Side-chain substitutions in a nanobody modelled against a bacterial RNA methyltransferase

Target sequence: MSTVPQHRARKRFGQNFLRDLGIISRIVRAVGPRSADRLVEIGPGQGALTEPLLEAAGHLEVIELDRDLIPGLRVQFFNYPDFVIHEGDALKFDFAALKGDGPALRVVGNLPYNISTPLIIHLLAAGSAIEDMHFMLQKKSLNA

Starting nanobody sequence: EVQLVESGGGLVQAGGSLRLSCVASGIILSIHIMAWYRQPPGNERDWVATIYKDIIDYADSVKGRFTVSRDNAKNTLYLQMNSLEPEDTATYYCWDYQDAIWGQGTLVTVSS

Predicted complex (target, then binder):
């Protein structure tokens, strides 16, 4: 890949940056995290949704496929002892095993569009292990 | 524009030492999550170390031999590599986590 995400686009969107923070706030509010919940974030990326979820709940487990992002997440959230990283492909992750004898999982994520449908199907196949799911779907963009 | 420029690579005998530098422009290094990665010839990129503020984490394969440090006045990240082994032969890259920017890399060759 010869190019990284457009940094200039972020600088142009002062109002759009506030709308992006508003979108994140709206998701966290819709989830309504509680201390007794078992929260799982899929695809934390660079931690934009991760931080407010952790602040609200005090705990969070994440599933991240991109091994290059994991060391950054570890140091970024070093001061949250109940932050847990599972390296792996969420499409193959055993959510019933993760739930175990605990509460049903509340799943959250900001997902690329191409994996959203197969992931939702995979989560539905996990049945009662999943209490609810909240996803924001990233638009595929030639301008991104 | 964010730029990362690595230097300090070269040929060194097993057991020797090198210090790599990564000079950053366009960012303030001390408030970014910065990392060192390496790519051995013909192999996948391996994580080496990550630094964020005063928190530093190392891969098990380099722990005790490699040290990351930072000079904020020069906006420069360092990798001190001691007790080098032939398995440390790789191109070493500086990485800015937030901007997803790699440097150009600097080649380290460790001969037996």
């Amino acid at each position: 890949m010869s190019t990284v995400p457009q940094h200039r686009a972020r600088k142009r969107f002062g109002q759009n940056f506030l709308r992006d923070l508003g979108i994140i706030s709206r998701i966290v509010r819709a989830v309504g995290p509680r201390s007794a919940d078992r929260l799982v974030e899929i695809g934390p990326g660079q931690g934009a949704l991760t931080e407010p979820l952790l602040e609200a709940a005090g705990h969070l487990e994440v599933i991240e496929l991109d091994r290059d992002l994991i060391p950054g997440l570890r140091v970024q959230f070093f001061n949250y002892p109940d932050f847990v990283i599972h390296e792996g492909d969420a499409l193959k992750f055993d959510f019933a095993a993760l739930k175990g004898d605990g509460p049903a999982l509340r799943v959250v994520g900001n997902l690329p569009y191409n994996i959203s449908t197969p992931l939702i199907i995979h989560l539905l196949a996990a049945g009662s292990a999943i209490e609810d799911m909240h996803f924001m779907l990233q638009k595929k963009s030639l301008n991104a | 524009e964010v730029q990362l420029v690595e230097s300090g690579g070269g040929l060194v005998q097993a057991g020797g030492s090198l210090r790599l530098s990564c000079v950053a422009s366009g960012i303030i290094l001390s408030i970014h999550i910065m990392a060192w990665y390496r790519q051995p010839p013909g192999n996948e990129r391996d994580w080496v170390a990550t630094i964020y503020k005063d928190i530093i984490d190392y891969a098990d394969s380099v722990k005790g031999r490699f040290t990351v440090s930072r000079d904020n006045a020069k906006n420069t990240l360092y990798l001190q590599m001691n007790s080098l082994e032939p398995e440390d032969t790789a191109t070493y890259y500086c990485w800015d986590y937030q901007d997803a920017i790699w440097g150009q890399g600097t080649l380290v060759t460790v001969s037996s």

The target was a ribosomal RNA adenine methylase transferase N-terminal domain-containing protein from Gammaproteobacteria. The site comprised a helical stretch from Arg67 to Gln76 and nearby loop residues, including Gly45, Gln46 and Phe78. The nanobody, numbered sequentially along its chain, met it with framework residues and all three complementarity-determining regions (CDRs). All structures and binding effects described here were computed, not measured.

The first candidate carried Tyr52Lys in CDR2, where the tyrosine had rested against target Val75 and Gln76. When this substitution was applied, predicted binding fell sharply, and the complex could not be modelled reliably. A positive charge was probably poorly accommodated beside the nonpolar valine.

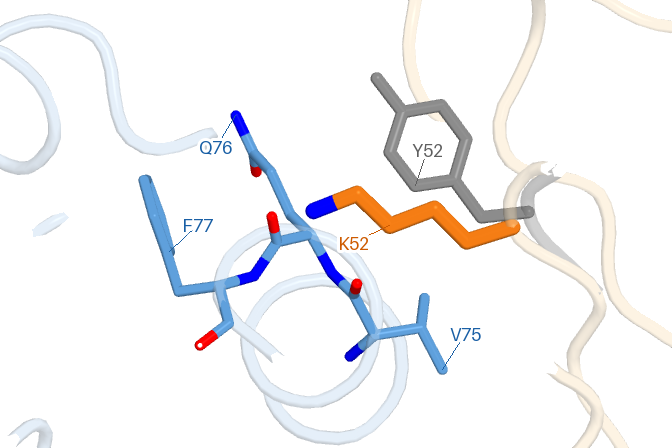
Tyr52Lys overlaid on the earlier pose near target Val75 and Gln76, with the old side chain gray, the new one orange and target residues blue. Each close-up shows one of several predicted models, with close polar atoms joined by dashes; the description keeps to bonds found in a majority of the models.

Thr50Ile altered a CDR2 residue that lay against target Val75. According to the structural model, it increased binding, and this candidate became the running best. The pose shifted, and Ile50 covered both Pro71 and Val75 of the target. Binder Ile33 also reached target Val75, binder Tyr97 hydrogen-bonded to target Gln76, and binder Trp102 met target Asp68. Isoleucine retains the branching of threonine without its hydroxyl, which likely suited this hydrophobic patch.

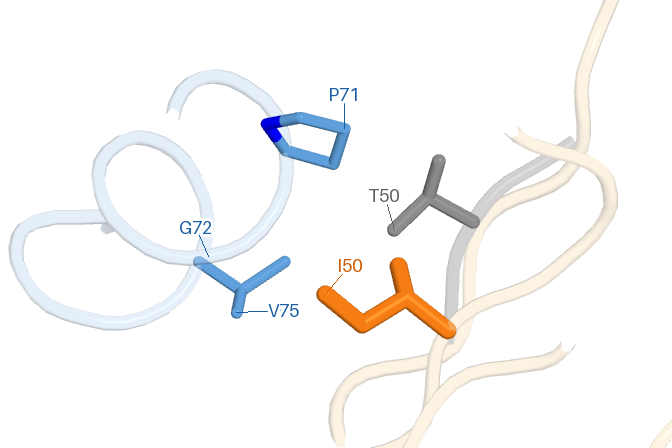
Thr50Ile beside target Pro71, Gly72 and Val75.

The next candidate combined Asp57Tyr in CDR2 with Tyr97Trp and Asp99Gly in CDR3. Asp57 had grazed target Arg74, Tyr97 had contacted target Gln46, Leu69, Gly72 and Gln76, and Asp99 had no stable partner. Predicted binding after these substitutions was greatly reduced, with no dependable pose. Crowding by tryptophan, loss of the acid near Arg74 and a looser loop were all possible causes.

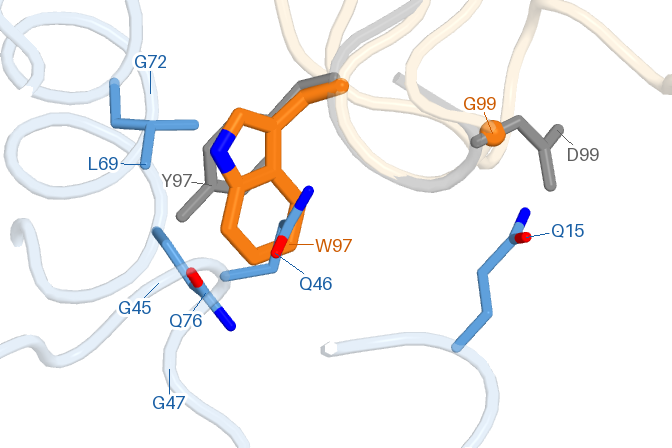
Tyr97Trp and Asp99Gly overlaid on the earlier pose near target Gln46, Leu69, Gly72 and Gln76.

Ile101Arg replaced a CDR3 residue that made no consistent contact with the target. With arginine in place, predicted binding stayed flat, and the running best was retained. The new side chain found no partner either, suggesting that it lay outside the interface.

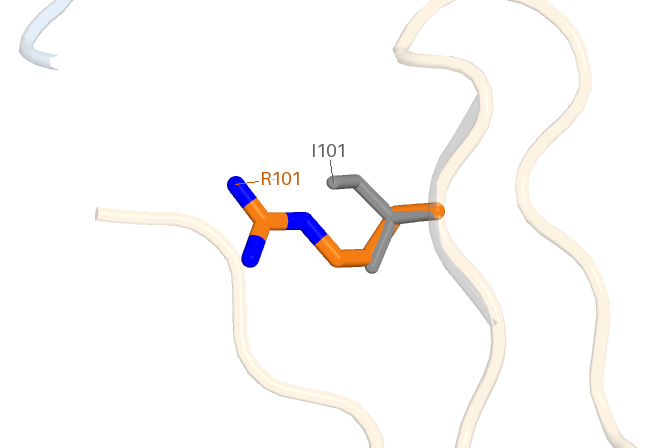
Ile101Arg, with the old binder overlaid on the new pose and no target residue close enough to draw.

Tyr52Leu, Ile55Trp and Ile101Glu were introduced together. Tyr52 had touched target Val75, Ile55 in CDR2 had lain against target Val75 and Phe78, and Ile101 had been free of contacts. The model indicated a large decrease in binding and gave no trustworthy pose. Tryptophan may have been too bulky at position 55, but its effect could not be separated from the others.

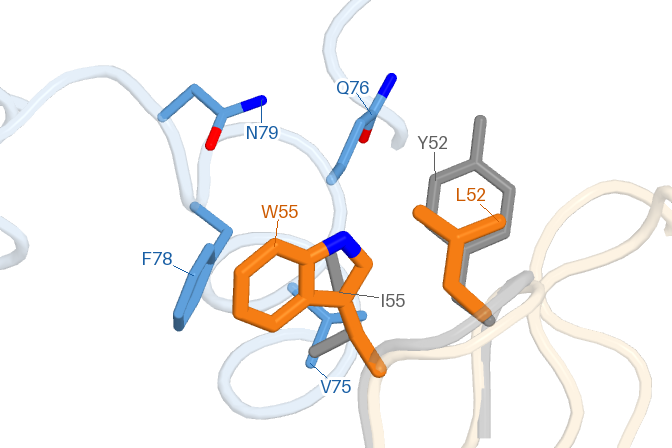
Ile55Trp and Tyr52Leu overlaid on the earlier pose near target Val75, Gln76 and Phe78.

Another candidate joined Ile50Phe, at the contact with target Pro71 and Val75, to Asp99Gln and Ile101Gln, at positions without steady partners. Computed binding afterwards was much weaker, and the nanobody could not be placed with confidence. Only position 50 had been in the interface, making an oversized ring there a plausible but unproven cause.

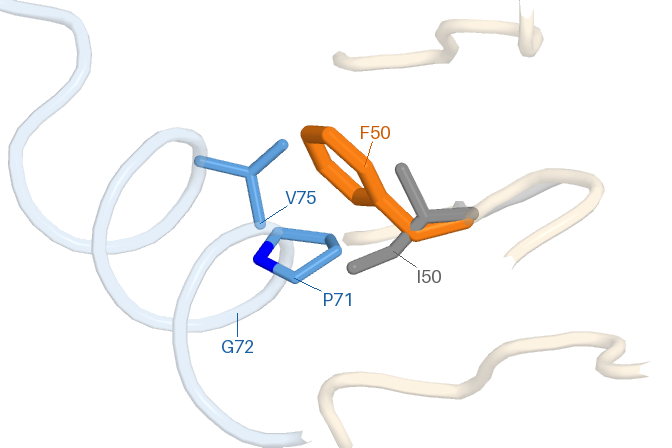
Ile50Phe overlaid on the earlier pose near target Pro71, Gly72 and Val75.

Ile50Asn changed the same contact with target Pro71 and Val75 on its own. When it was applied, expected binding dropped steeply, and no reliable pose emerged. Asparagine is close to isoleucine in size, so its polar amide and different branching probably explained the poor fit to this nonpolar surface.

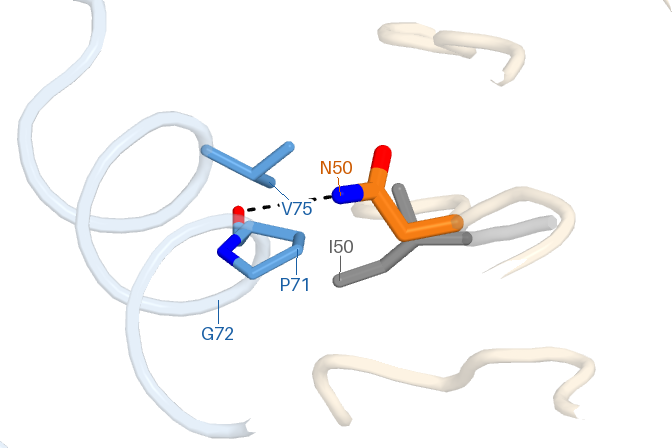
Ile50Asn beside target Pro71, Gly72 and Val75.

Ile101Asp placed an acid where the isoleucine had no lasting contact. According to the model, it decreased binding, and it was not kept. Asp101 only brushed target Arg8, while binder Tyr97 lost its hydrogen bond to target Gln76. Since arginine had been tolerated here, the acid may have disturbed CDR3 indirectly.

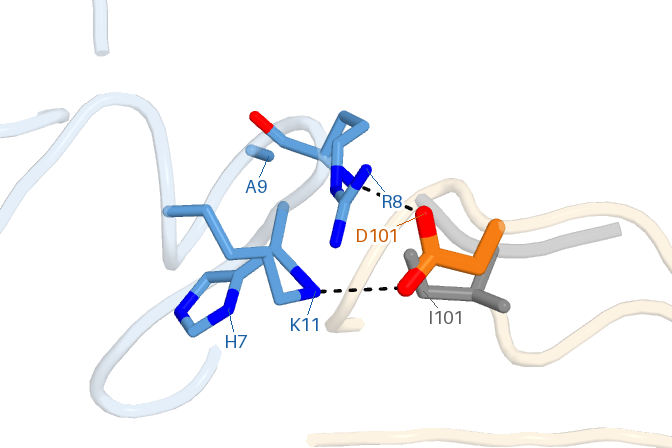
Ile101Asp near target Arg8, Ala9 and Lys11, with the old binder overlaid on the new pose.

Ala100Leu enlarged a CDR3 residue that had only skimmed target Arg12 and Gln46. Predicted binding after the substitution was improved, and the candidate became the running best, carrying Ile50 and Leu100. The pose moved, Leu100 settled against target Gln46, and binder Tyr97 and Gln98 gained backbone hydrogen bonds to that glutamine. The longer side chain apparently filled space that alanine could not reach and helped seat the loop.

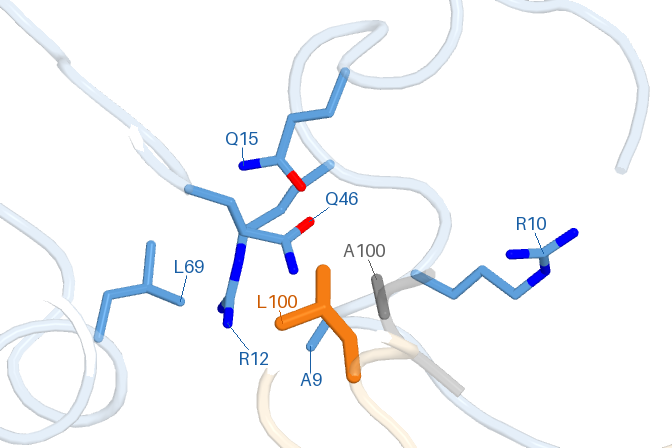
Ala100Leu near target Arg12, Gln46 and Leu69.

Tyr97Leu replaced a ring that had contacted target Gln46, Leu69, Gly72 and Gln76, at a residue hydrogen-bonded to both glutamines. With this substitution, modelled binding went down sharply. Leu97 kept only target Leu69 and Gly72. Binder Tyr52 regained target Gln76, but binder Ile33 and Trp102 lost their contacts with target Val75 and Asp68, respectively. Hydrophobicity alone seemed insufficient, and a flat ring was probably needed to span this surface.

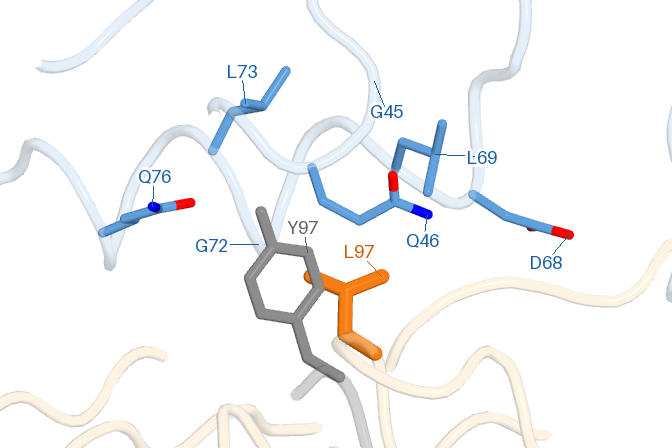
Tyr97Leu among target Gln46, Leu69, Gly72 and Gln76.

Asp99Asn removed the charge from a residue that lightly touched target Gln46. The structural model showed binding essentially unaffected, and the running best stood. Asn99 made only glancing contact with target Arg10, consistent with a peripheral position whose charge mattered little.

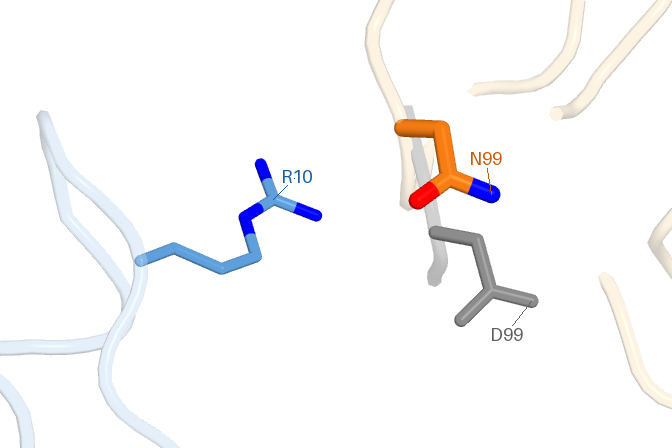
Asp99Asn near target Arg10.

The following candidate carried Ile50Trp, Ile55Leu and Leu100Trp. The original side chains had rested, respectively, on target Pro71 and Val75, on Val75 and Phe78, and on Gln46. Predicted binding after these changes was far lower, and the pose was unresolved. The tryptophans may have overfilled surfaces suited to aliphatic residues, although no substitution could be blamed individually.

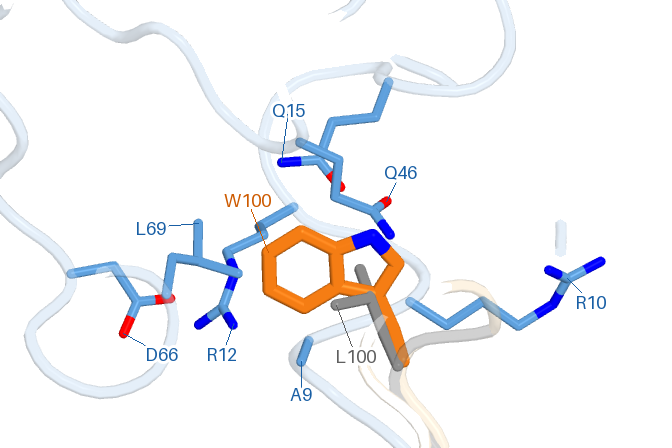
Leu100Trp overlaid on the earlier pose near target Arg12, Gln46 and Leu69.

Ile101Leu exchanged one isomer for another at a position with no regular target partner. When it was applied, computed binding remained about level, and it was not carried forward. The pose shifted, but Leu101 likewise made no persistent contact, so its shape probably had little bearing on the interface.

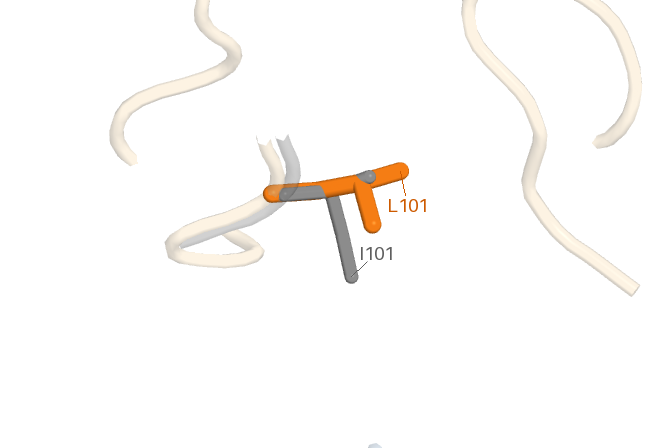
Ile101Leu, with the old binder overlaid on the new pose and no target residue within drawing range.

Tyr97Phe, Gln98Asn and Ile101Val were combined in CDR3. Tyr97 had spanned target Gln46, Leu69, Gly72 and Gln76, Gln98 had formed a backbone hydrogen bond to target Gln46, and Ile101 had no partner. According to the model, the combination increased binding, and it became the running best. Phe97 gave up target Gln76 and reached target Leu73, both backbone bonds to Gln46 persisted, and Val101 stayed clear of the target. Binder Tyr52 picked up target Gln76, while binder Ile33 left target Val75. These exchanges did not identify the source of the gain.

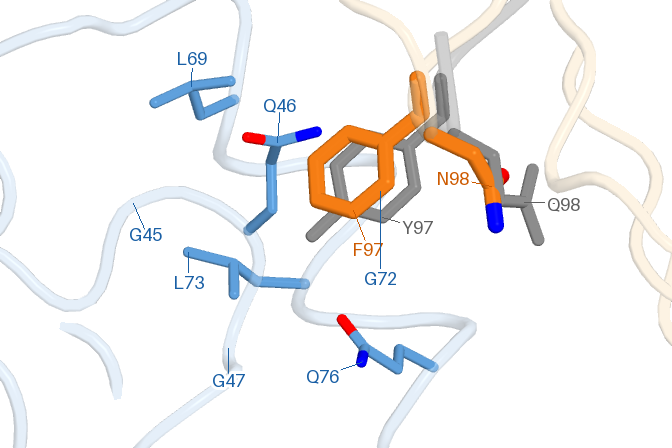
Tyr97Phe and Gln98Asn near target Gln46, Leu69, Gly72 and Leu73.

Tyr52Ser removed the ring lying against target Val75 and Gln76. Predicted binding after the substitution was roughly unchanged, and the running best kept its tyrosine. Ser52 hardly reached Val75, but binder Asp54 gained contact with target Phe78, perhaps in compensation. The ring thus appeared dispensable here, suggesting that the earlier lysine had suffered from its charge or length.

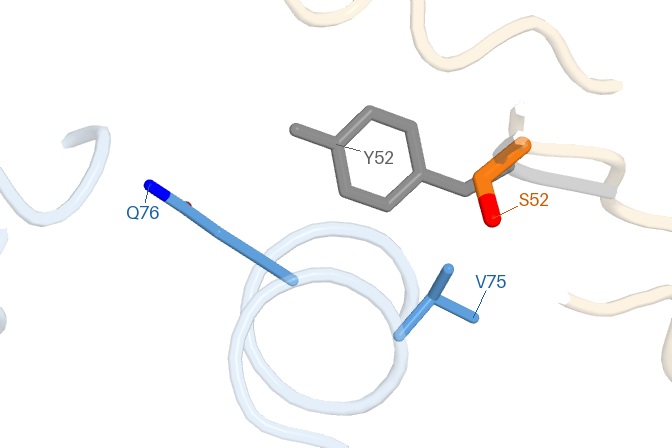
Tyr52Ser beside target Val75 and Gln76.

Phe97Tyr restored the hydroxyl to the ring contacting target Gln46, Leu69, Gly72 and Leu73. With this reversal, expected binding stayed flat, and Phe97 was retained. Tyr97 traded target Leu73 for packing and a hydrogen bond with target Gln76. Binder Ile33 recovered target Val75, and binder Tyr52 lost target Gln76. The two rings seemed nearly interchangeable, so the earlier gain could not be credited to phenylalanine alone.

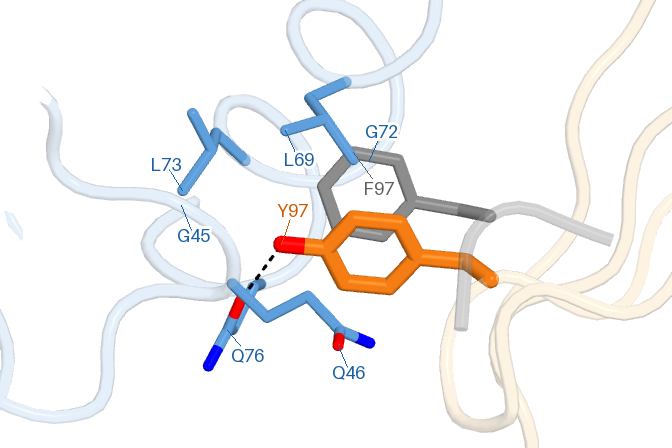
Phe97Tyr among target Gln46, Leu69, Leu73 and Gln76.

A further candidate combined Ile50Tyr, Tyr52Ile and Asn98Asp. Ile50 had covered target Pro71 and Val75, Tyr52 had met target Val75 and Gln76, and Asn98 had hydrogen-bonded through its backbone to target Gln46. The structural model indicated much weaker binding and yielded no credible pose. The result matched those of other candidates with an aromatic residue at position 50, though each carried additional substitutions.

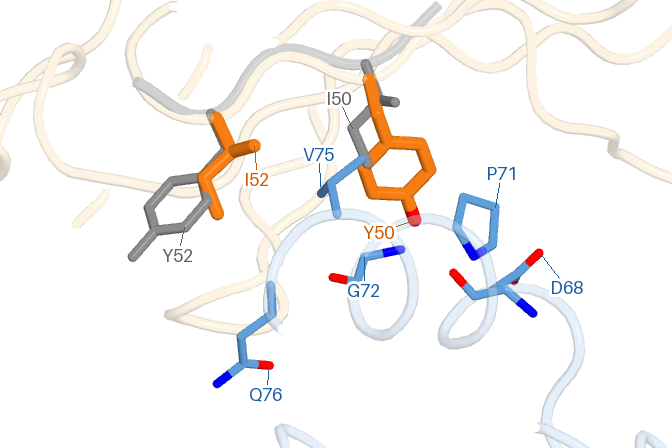
Ile50Tyr and Tyr52Ile overlaid on the earlier pose near target Pro71, Val75 and Gln76.

The best design overall carried Thr50Ile, Tyr97Phe, Gln98Asn, Ala100Leu and Ile101Val. It was predicted to bind far better than the starting nanobody, with a confidently modelled interface.

Final sequence: EVQLVESGGGLVQAGGSLRLSCVASGIILSIHIMAWYRQPPGNERDWVAIIYKDIIDYADSVKGRFTVSRDNAKNTLYLQMNSLEPEDTATYYCWDFNDLVWGQGTLVTVSS

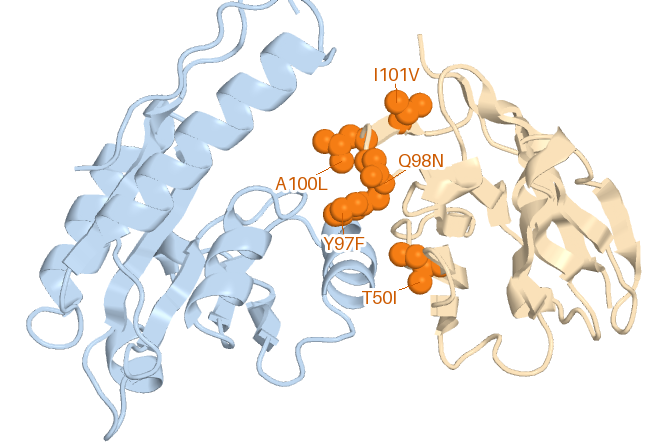
The final complex, with the target pale blue, the binder pale orange and side chains that differ from the start shown as orange spheres.

The predictions favored a compact, branched hydrophobe at binder position 50 against target Pro71 and Val75, and phenylalanine or tyrosine at position 97 over target Leu69 and Gly72. They also favored leucine over alanine at position 100, where it met target Gln46 alongside backbone hydrogen bonds from binder residues 97 and 98. Binder Ile55 covered target Val75 and Phe78, and Asp57 paired with target Arg74, but neither was varied alone. The unvaried framework supplied salt bridges from Glu44 and Asp46 to target Arg67 and from Arg45 to target Asp68, with Tyr37, Trp47 and Trp102 packing along the helical stretch.

On the binder, position 52 accepted tyrosine or serine, and positions 99 and 101 lay at the margin. The predictions argued against Asn50, Lys52, Leu97 and Asp101. Aromatic residues at position 50 and tryptophan at 55, 97 or 100 were disfavored less certainly, having appeared only alongside other substitutions.